User: The target is an LpdD-like chaperone-like domain-containing protein from Clostridia, or possibly one domain of it.

Target sequence: MENFTIEAGEENHKVILSVSLTEQGISTLLTGGDRPHVGGMVLAVPRTSLTGSGISSDVWIVPVPGHKDVTAAEQVATVICRETGEVVAVTAGIHIDGATGKDLELILKNVQEGARLAAAECKKRKTK

Starting minibinder: MSYKLLKEVEIKLDNGDTLVQELYLSGNRIRVDEELFDGEDPSNYQSIAFITDDAERAIEAMLQFMGFIVEEIYELLQKIKELQAQQ

Predicted structure:
């Protein structure tokens, strides 16, 4: 089992993806902001697209009530699942006290970049 | 989210809790949401969602979470397939 960490963004908008690769599947903990926690989880399972070519996914989402972290978790799970063709589990907890709409936009931008970098690293490690 | 609500079912359980299930469609993506609200304190709830391209898998997920009347489920399945075919 291999483990690596991806960071994206800076200061209060930095997100951290702690990634564990298994023989069949990828587990990721996504955290960020001033009080990391567990606000939800997502499971993405790769599927062949029924109406097109390429890889689609079936996605399960379980939020902790009152938390919107699953939007970020869904982005990470979907990106890594599509890029690797692997089952992906993501647990997410991102918190910024007094977050504005701009804070949320920047966090989600950093999450997307982190997911892209994590997917690339997963692919690199799987082809060794 | 650009999902269109196709069906919503609300069931009051014998213990006072409320179960709500929603079915959404966006292009080929089907989303099923389910919430279980505590009858004594509705802010105390559980939820789960499932997203798929496959109408039959979406219906199977709805059956796993809630018991629906079989005829209603069959009609939803056919409606979803018809809407996806219009893509």
């Amino acid at each position: 089992m291999e483990n690596f960490t991806i960071e994206a963004g800076e200061e209060n908008h930095k997100v951290i993806l702690s990634v564990s690769l298994t023989e069949q599947g990828i587990s990721t903990l996504l955290t960020g902001g001033d009080r990391p926690h567990v606000g939800g989880m997502v499971l993405a399972v790769p599927r062949t697209s029924l109406t097109g070519s390429g890889i689609s996914s079936d996605v399960w989402i379980v939020p902790v009530p009152g938390h919107k972290d699953v939007t970020a978790a869904e982005q990470v799970a979907t990106v890594i699942c599509r890029e690797t063709g692997e089952v992906v589990a993501v647990t997410a907890g991102i918190h910024i006290d007094g977050a504005t709409g701009k804070d949320l936009e920047l966090i989600l931008k950093n999450v997307q970049e982190g997911a892209r970098l994590a997917a690339a690293e997963c692919k690199k490690r799987k082809t060794k | 989210m650009s999902y269109k609500l196709l069906k919503e079912v609300e069931i009051k359980l014998d213990n006072g809790d409320t179960l709500v299930q929603e079915l959404y469609l966006s292009g080929n993506r089907i989303r099923v949401d389910e919430e279980l609200f505590d009858g004594e304190d509705p802010s105390n709830y559980q939820s789960i969602a499932f997203i798929t391209d496959d109408a039959e898998r979406a219906i199977e997920a709805m059956l796993q979470f809630m018991g629906f009347i079989v005829e209603e489920i069959y009609e939803l399945l056919q409606k979803i397939k018809e809407l996806q075919a219009q893509q």

Where is the site?

Advisor: It centers on the target's strand from S56 to P63, with R47 and the loop from S49 to T51 nearby. The binder's fourth strand lies alongside, pairing its backbone with target V59 and I61. All structures and binding changes here are a computational model's predictions, not observations.

User: What does the binder mutation A49E do in round one?

Advisor: A49 hydrogen-bonds to target I61, backbone to backbone. The mutation is a large predicted loss, with no reliable bound pose. Glutamate keeps the same backbone groups, so its size or charge is the likely problem.

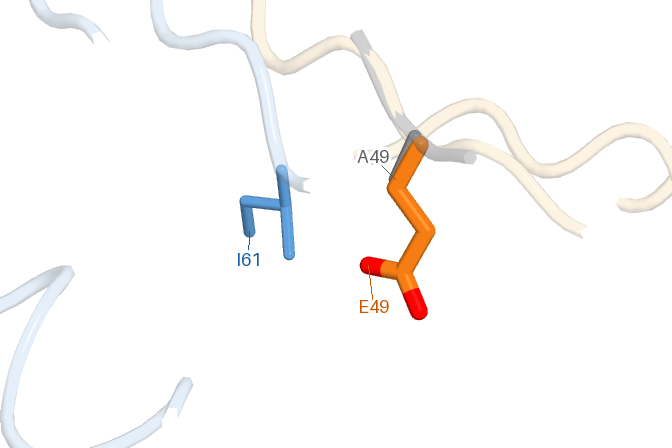
A49E beside target I61, with the old side chain gray, the new one orange and target residues blue. Each close-up shows one of several predicted models, with close polar atoms joined by dashes; a bond that most other predictions lack is treated as absent in the text.

User: And D53M?

Advisor: D53, in a loop, hydrogen-bonds to target S56. Methionine is computed to be strongly unfavorable, and the binder's placement becomes uncertain. A greasy side chain probably serves that hydroxyl poorly.

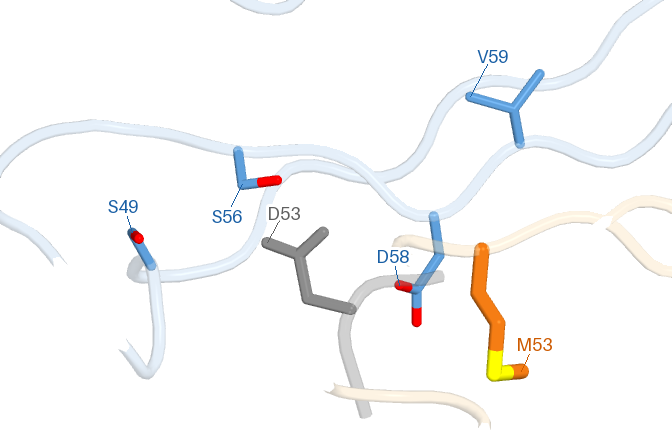
D53M laid onto the earlier pose, near target S49, S56, D58 and V59.

User: What about N28L with R57L?

Advisor: N28 hydrogen-bonds to target T51 and rests against it. R57 forms a salt bridge with target D58, though it also lies near the positive target R47. A large predicted loss follows, without a dependable pose. Leucine can supply neither polar interaction, so either mutation could be responsible.

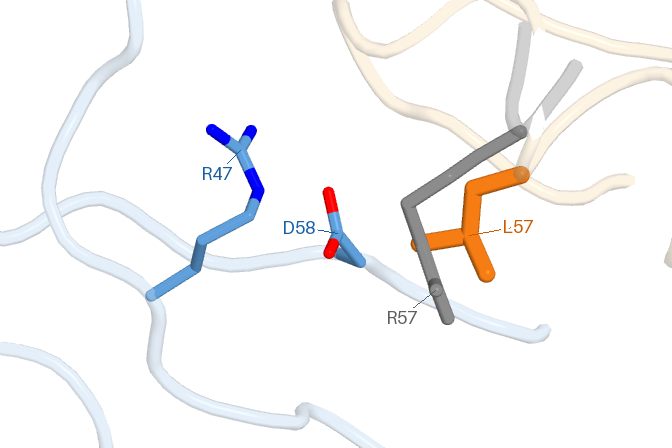
R57L with target R47 and D58.

User: Round four combines I48V, A49M, T52V and R57A.

Advisor: I48 lies against target W60 and V62, A49 pairs with target I61, and T52 and R57 both hold target D58. The set is computed to be very unfavorable and has no settled placement. Removing polar partners of that aspartate is a plausible cause, though no mutation is isolated.

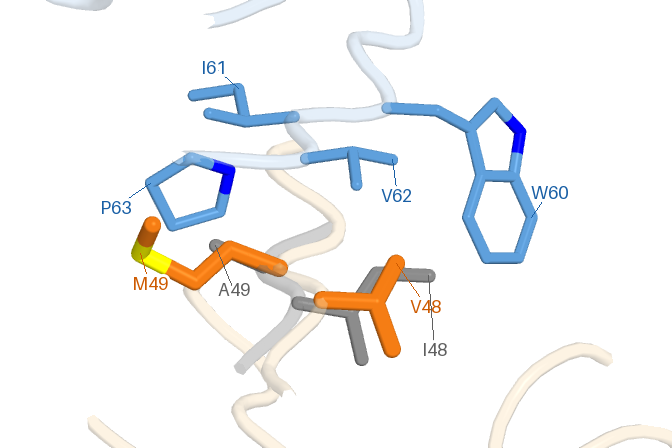
A49M and I48V beside target W60, I61, V62 and P63.

User: How does F50I fare alone?

Advisor: F50 presses against target D58 and W60. Isoleucine brings a predicted loss and an uncertain pose. Both are hydrophobic, so the flat ring's shape may be what suits the tryptophan.

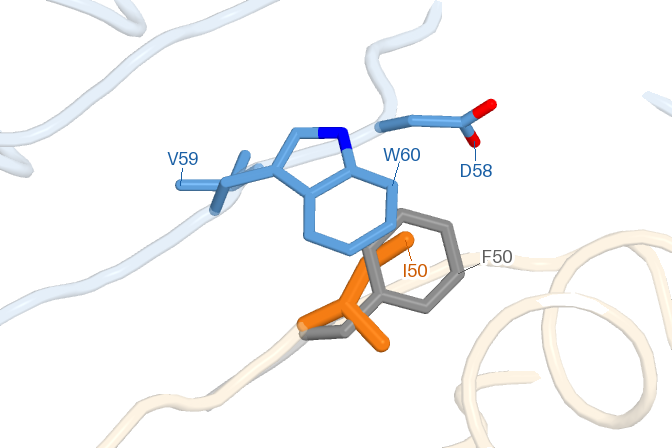
F50I facing target D58, V59 and W60.

User: And R31M, A49M, F50G and T52D together?

Advisor: R31 grazes target I61, A49 pairs with it, F50 covers target D58 and W60, and T52 hydrogen-bonds to that aspartate. The predicted loss is large, and no convincing pose emerges. Glycine removes the ring and may loosen the strand, while the new aspartate could repel target D58.

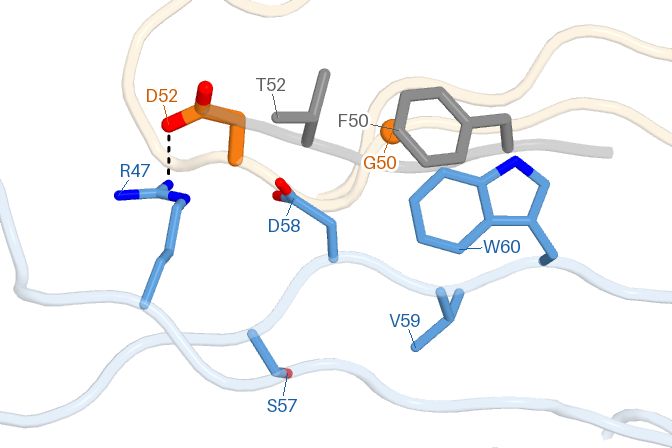
T52D and F50G with target R47, S57, D58, V59 and W60.

User: What happens with D53I and F65V?

Advisor: D53 bonds to target S56, and F65, on the first helix, leans on target W60. This pair is computed to be strongly unfavorable, leaving the placement unresolved. Position 53 again loses its polar group, although the smaller side chain at 65 may contribute.

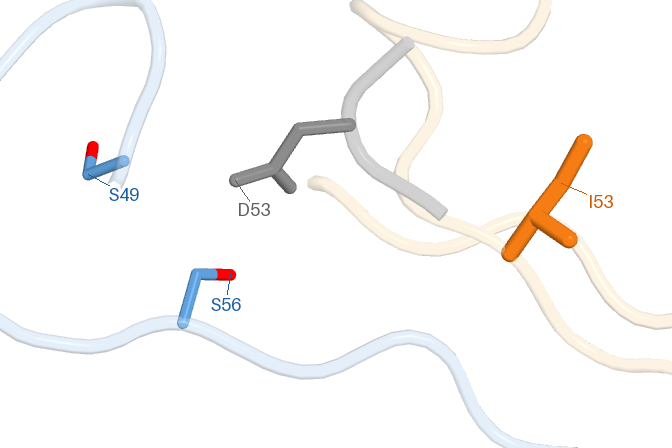
D53I laid onto the earlier pose, near target S49 and S56.

User: Round eight is Y45T.

Advisor: Y45, on the pairing strand, only brushes target P65 and G66. Threonine yields a predicted gain, and this design becomes the current lead. T45 still skims target P65, while binder I51 now rests on target I61. Threonine favors strands and may help this one settle.

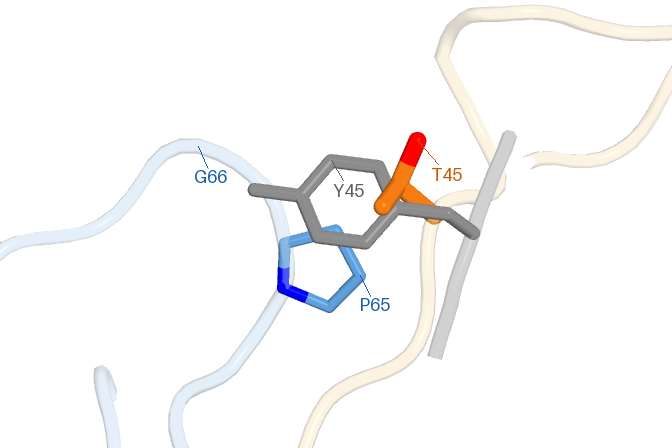
Y45T near target P65 and G66.

User: What does A49S do to that design?

Advisor: A49 still pairs with target I61. Serine is computed to be unfavorable, so the current lead stands. S49 keeps the pairing and adds packing on that isoleucine. However, binder R29 and D53 lose their hydrogen bonds to target S57 and S56, and R57 leaves target R47, suggesting a small shift in fit.

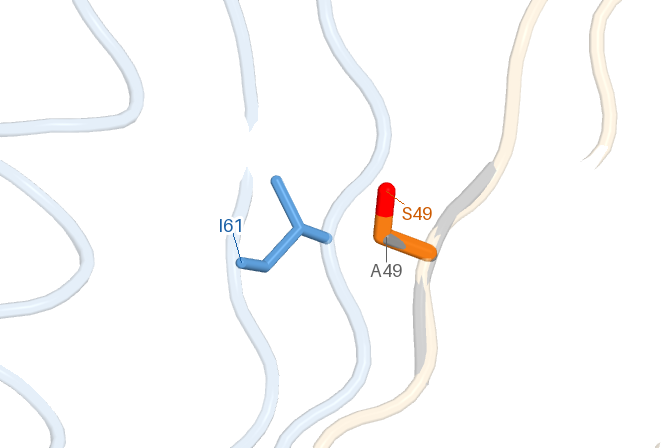
A49S next to target I61.

User: And A49S with F65I?

Advisor: The original residues meet target I61 and W60, respectively. Predicted binding is essentially unchanged, and neither mutation is kept. S49 maintains the pairing and I65 contacts the tryptophan, while I51 comes off target I61. The same R29 and D53 bonds disappear, so their absence alone cannot explain the previous round.

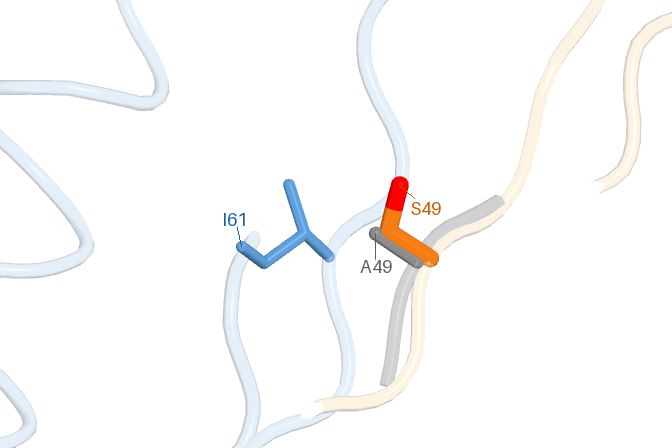
A49S alongside target I61.

User: What about S2N, A49S, E56A and Q78M?

Advisor: Only A49 has a steady target contact, its pairing with I61. Together they give a predicted gain, and all are carried into the current lead. S49 pairs with and packs on target I61, I51 loses its contact there, and the other new residues make no lasting contact. Since A49S alone is a predicted loss, its companions seem to matter, perhaps through the binder's fold.

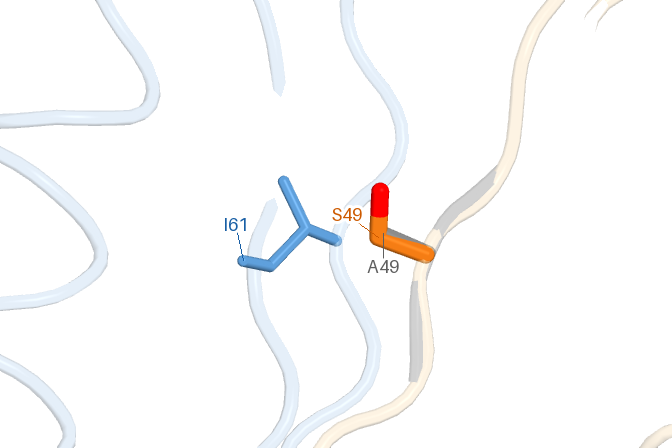
A49S and its target neighbor I61.

User: Round twelve is K81Q.

Advisor: K81, on the second helix, has no persistent target contact. The result is a large predicted loss. Q81 has none either, and binder I51 regains its packing on target I61. The contacts do not explain this result.

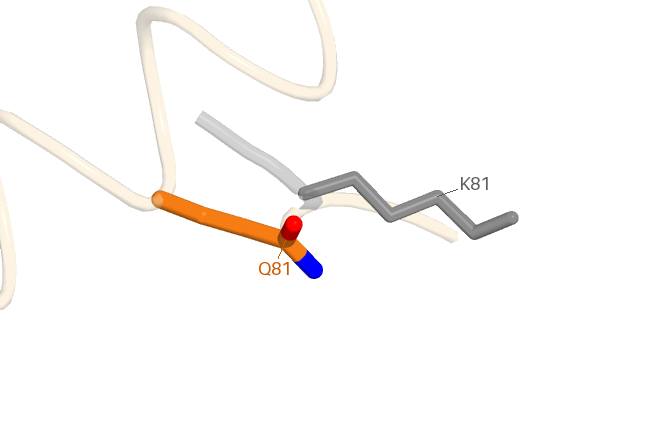
K81Q with the old binder laid onto the new pose and no target residue close enough to draw.

User: How about F68K and V70P?

Advisor: Both are loop positions without steady target contacts. The pair is computed to be favorable and joins the current lead. Neither new residue engages the target. Lysine may suit solvent better, and proline may stiffen the loop, but their effects cannot be separated.

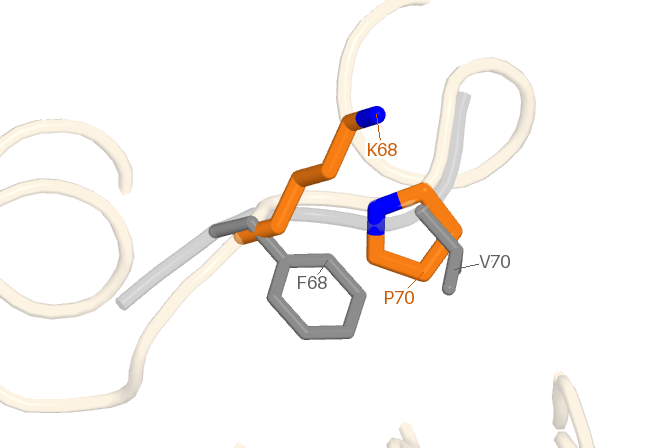
F68K and V70P, with no target residue close enough to draw.

User: And S49N, I51M, D54F and Q84K?

Advisor: S49 and I51 pair with target I61 and V59, while D54 and, in the current lead, Q84 rest on target L50. A large predicted loss results, with no trustworthy pose. Bulkier or longer side chains might disturb either the strand pairing or the loop contact.

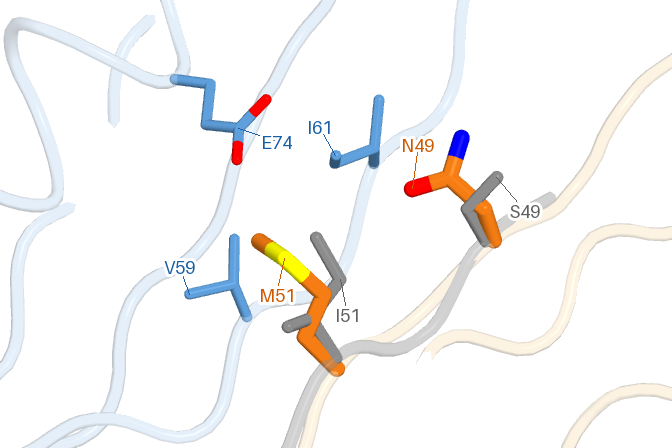
I51M and S49N laid onto the earlier pose, near target V59, I61 and E74.

User: What comes of S49V, F50M, T52K and R57D?

Advisor: S49 meets target I61, F50 covers target D58 and W60, T52 bonds to target D58, and R57 forms a salt bridge to it while lying against target R47. The combination is computed to be highly unfavorable, and its pose is unreliable. Reversing the charge at 57 could turn attraction to the aspartate into repulsion, and the ring at 50 is gone too.

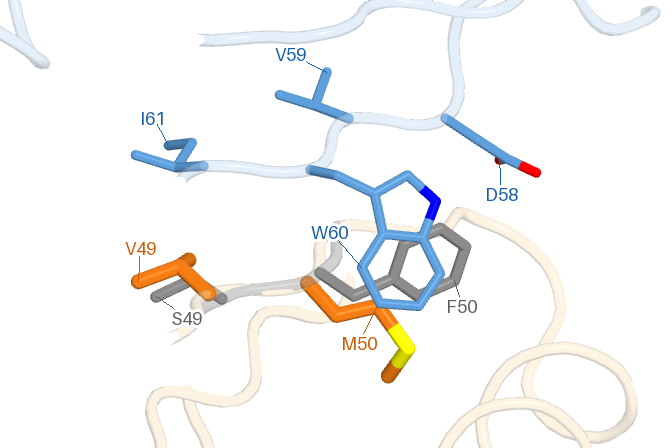
S49V and F50M with target D58, V59, W60 and I61.

User: Round sixteen has R29L, T45I, F50L and T52E.

Advisor: R29 hydrogen-bonds to target S56 and the backbone of target S57, T45 skims target P65, and F50 and T52 gather around target D58, with F50 also on W60. This is a large predicted loss, with no clear placement. Leucine cannot replace arginine's hydrogen bonds, and glutamate may repel target D58, though the blame cannot be divided.

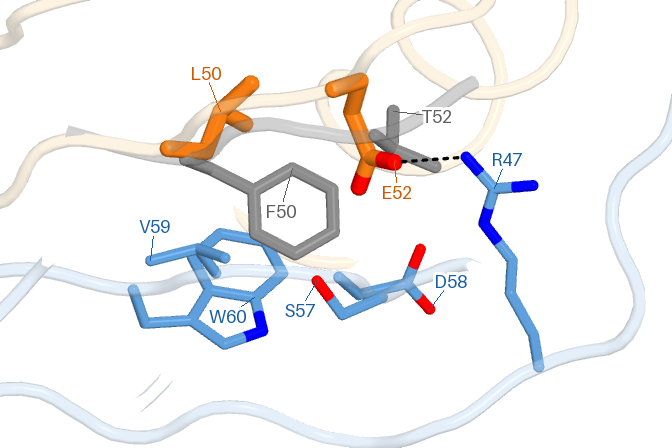
F50L and T52E near target R47, S57, D58, V59 and W60.

User: What about E60A with F65I?

Advisor: E60 has no steady target contact, and F65 now only grazes target W60. The two are computed to be strongly unfavorable. I65 packs on the tryptophan and I51 on target I61, while A60 makes no lasting contact. D53 trades target S56 for the backbone of target L50 and comes close to the negative target D58. That repulsion may outweigh the added packing.

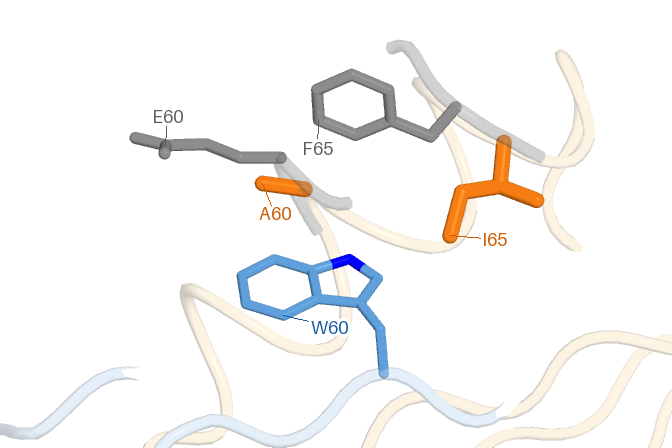
F65I and E60A with target W60.

User: And I51M with D53H?

Advisor: I51 pairs with target V59, and D53 bonds to target S56. The predicted loss is large. M51 preserves the pairing and packs on target V59 and I61, and H53 rests on target L50, but both position 53 and R29 lose their bonds to target S56. Extra packing apparently fails to compensate.

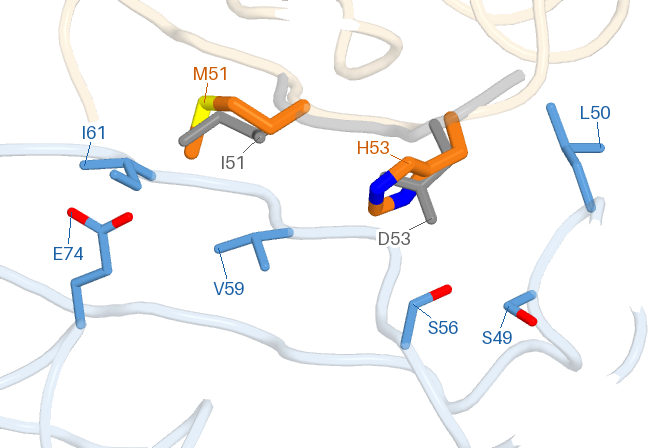
I51M and D53H among target S49, L50, S56, V59, I61 and E74.

User: Which design is best overall?

Advisor: The design from round thirteen, a large predicted gain over the start with a confidently modelled interface. It carries S2N, Y45T, A49S, E56A, F68K, V70P and Q78M.

Its sequence: MNYKLLKEVEIKLDNGDTLVQELYLSGNRIRVDEELFDGEDPSNTQSISFITDDAARAIEAMLQFMGKIPEEIYELLMKIKELQAQQ

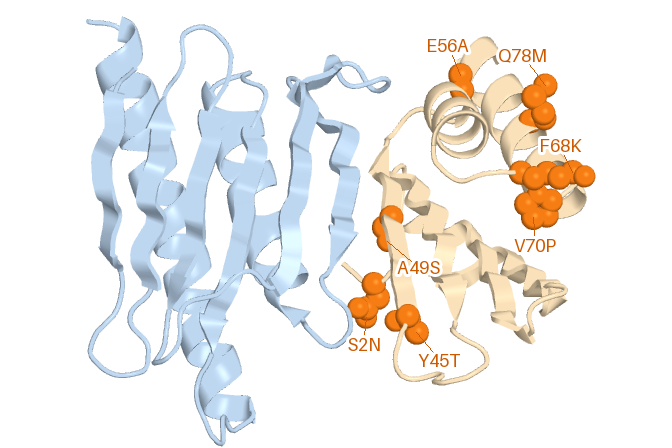
The whole final complex, with the target pale blue, the binder pale orange and side chains that differ from the start as orange spheres.

User: What does this target want from a binder?

Advisor: The predictions favor a strand whose positions 49 and 51 pair with target I61 and V59. Binder position 49 does best small, as alanine or, in the right context, serine. Hydrophobic I48 and aromatic F50 cover target W60, and compact T45 is preferred to tyrosine near target P65.

The rest is largely polar: binder T52 and R57 hold target D58, D53 and R29 reach target S56 and S57, and D54 and Q84 rest on target L50. Much of the support for these choices comes from combined mutations, so individual preferences are tentative.

The predictions argue against bulky or charged residues at 49, losing the ring at 50, acids near target D58, and trading hydrogen bonds for hydrophobic packing. Positions without target contacts also need care, since mutations there accompany both predicted gains and a large predicted loss.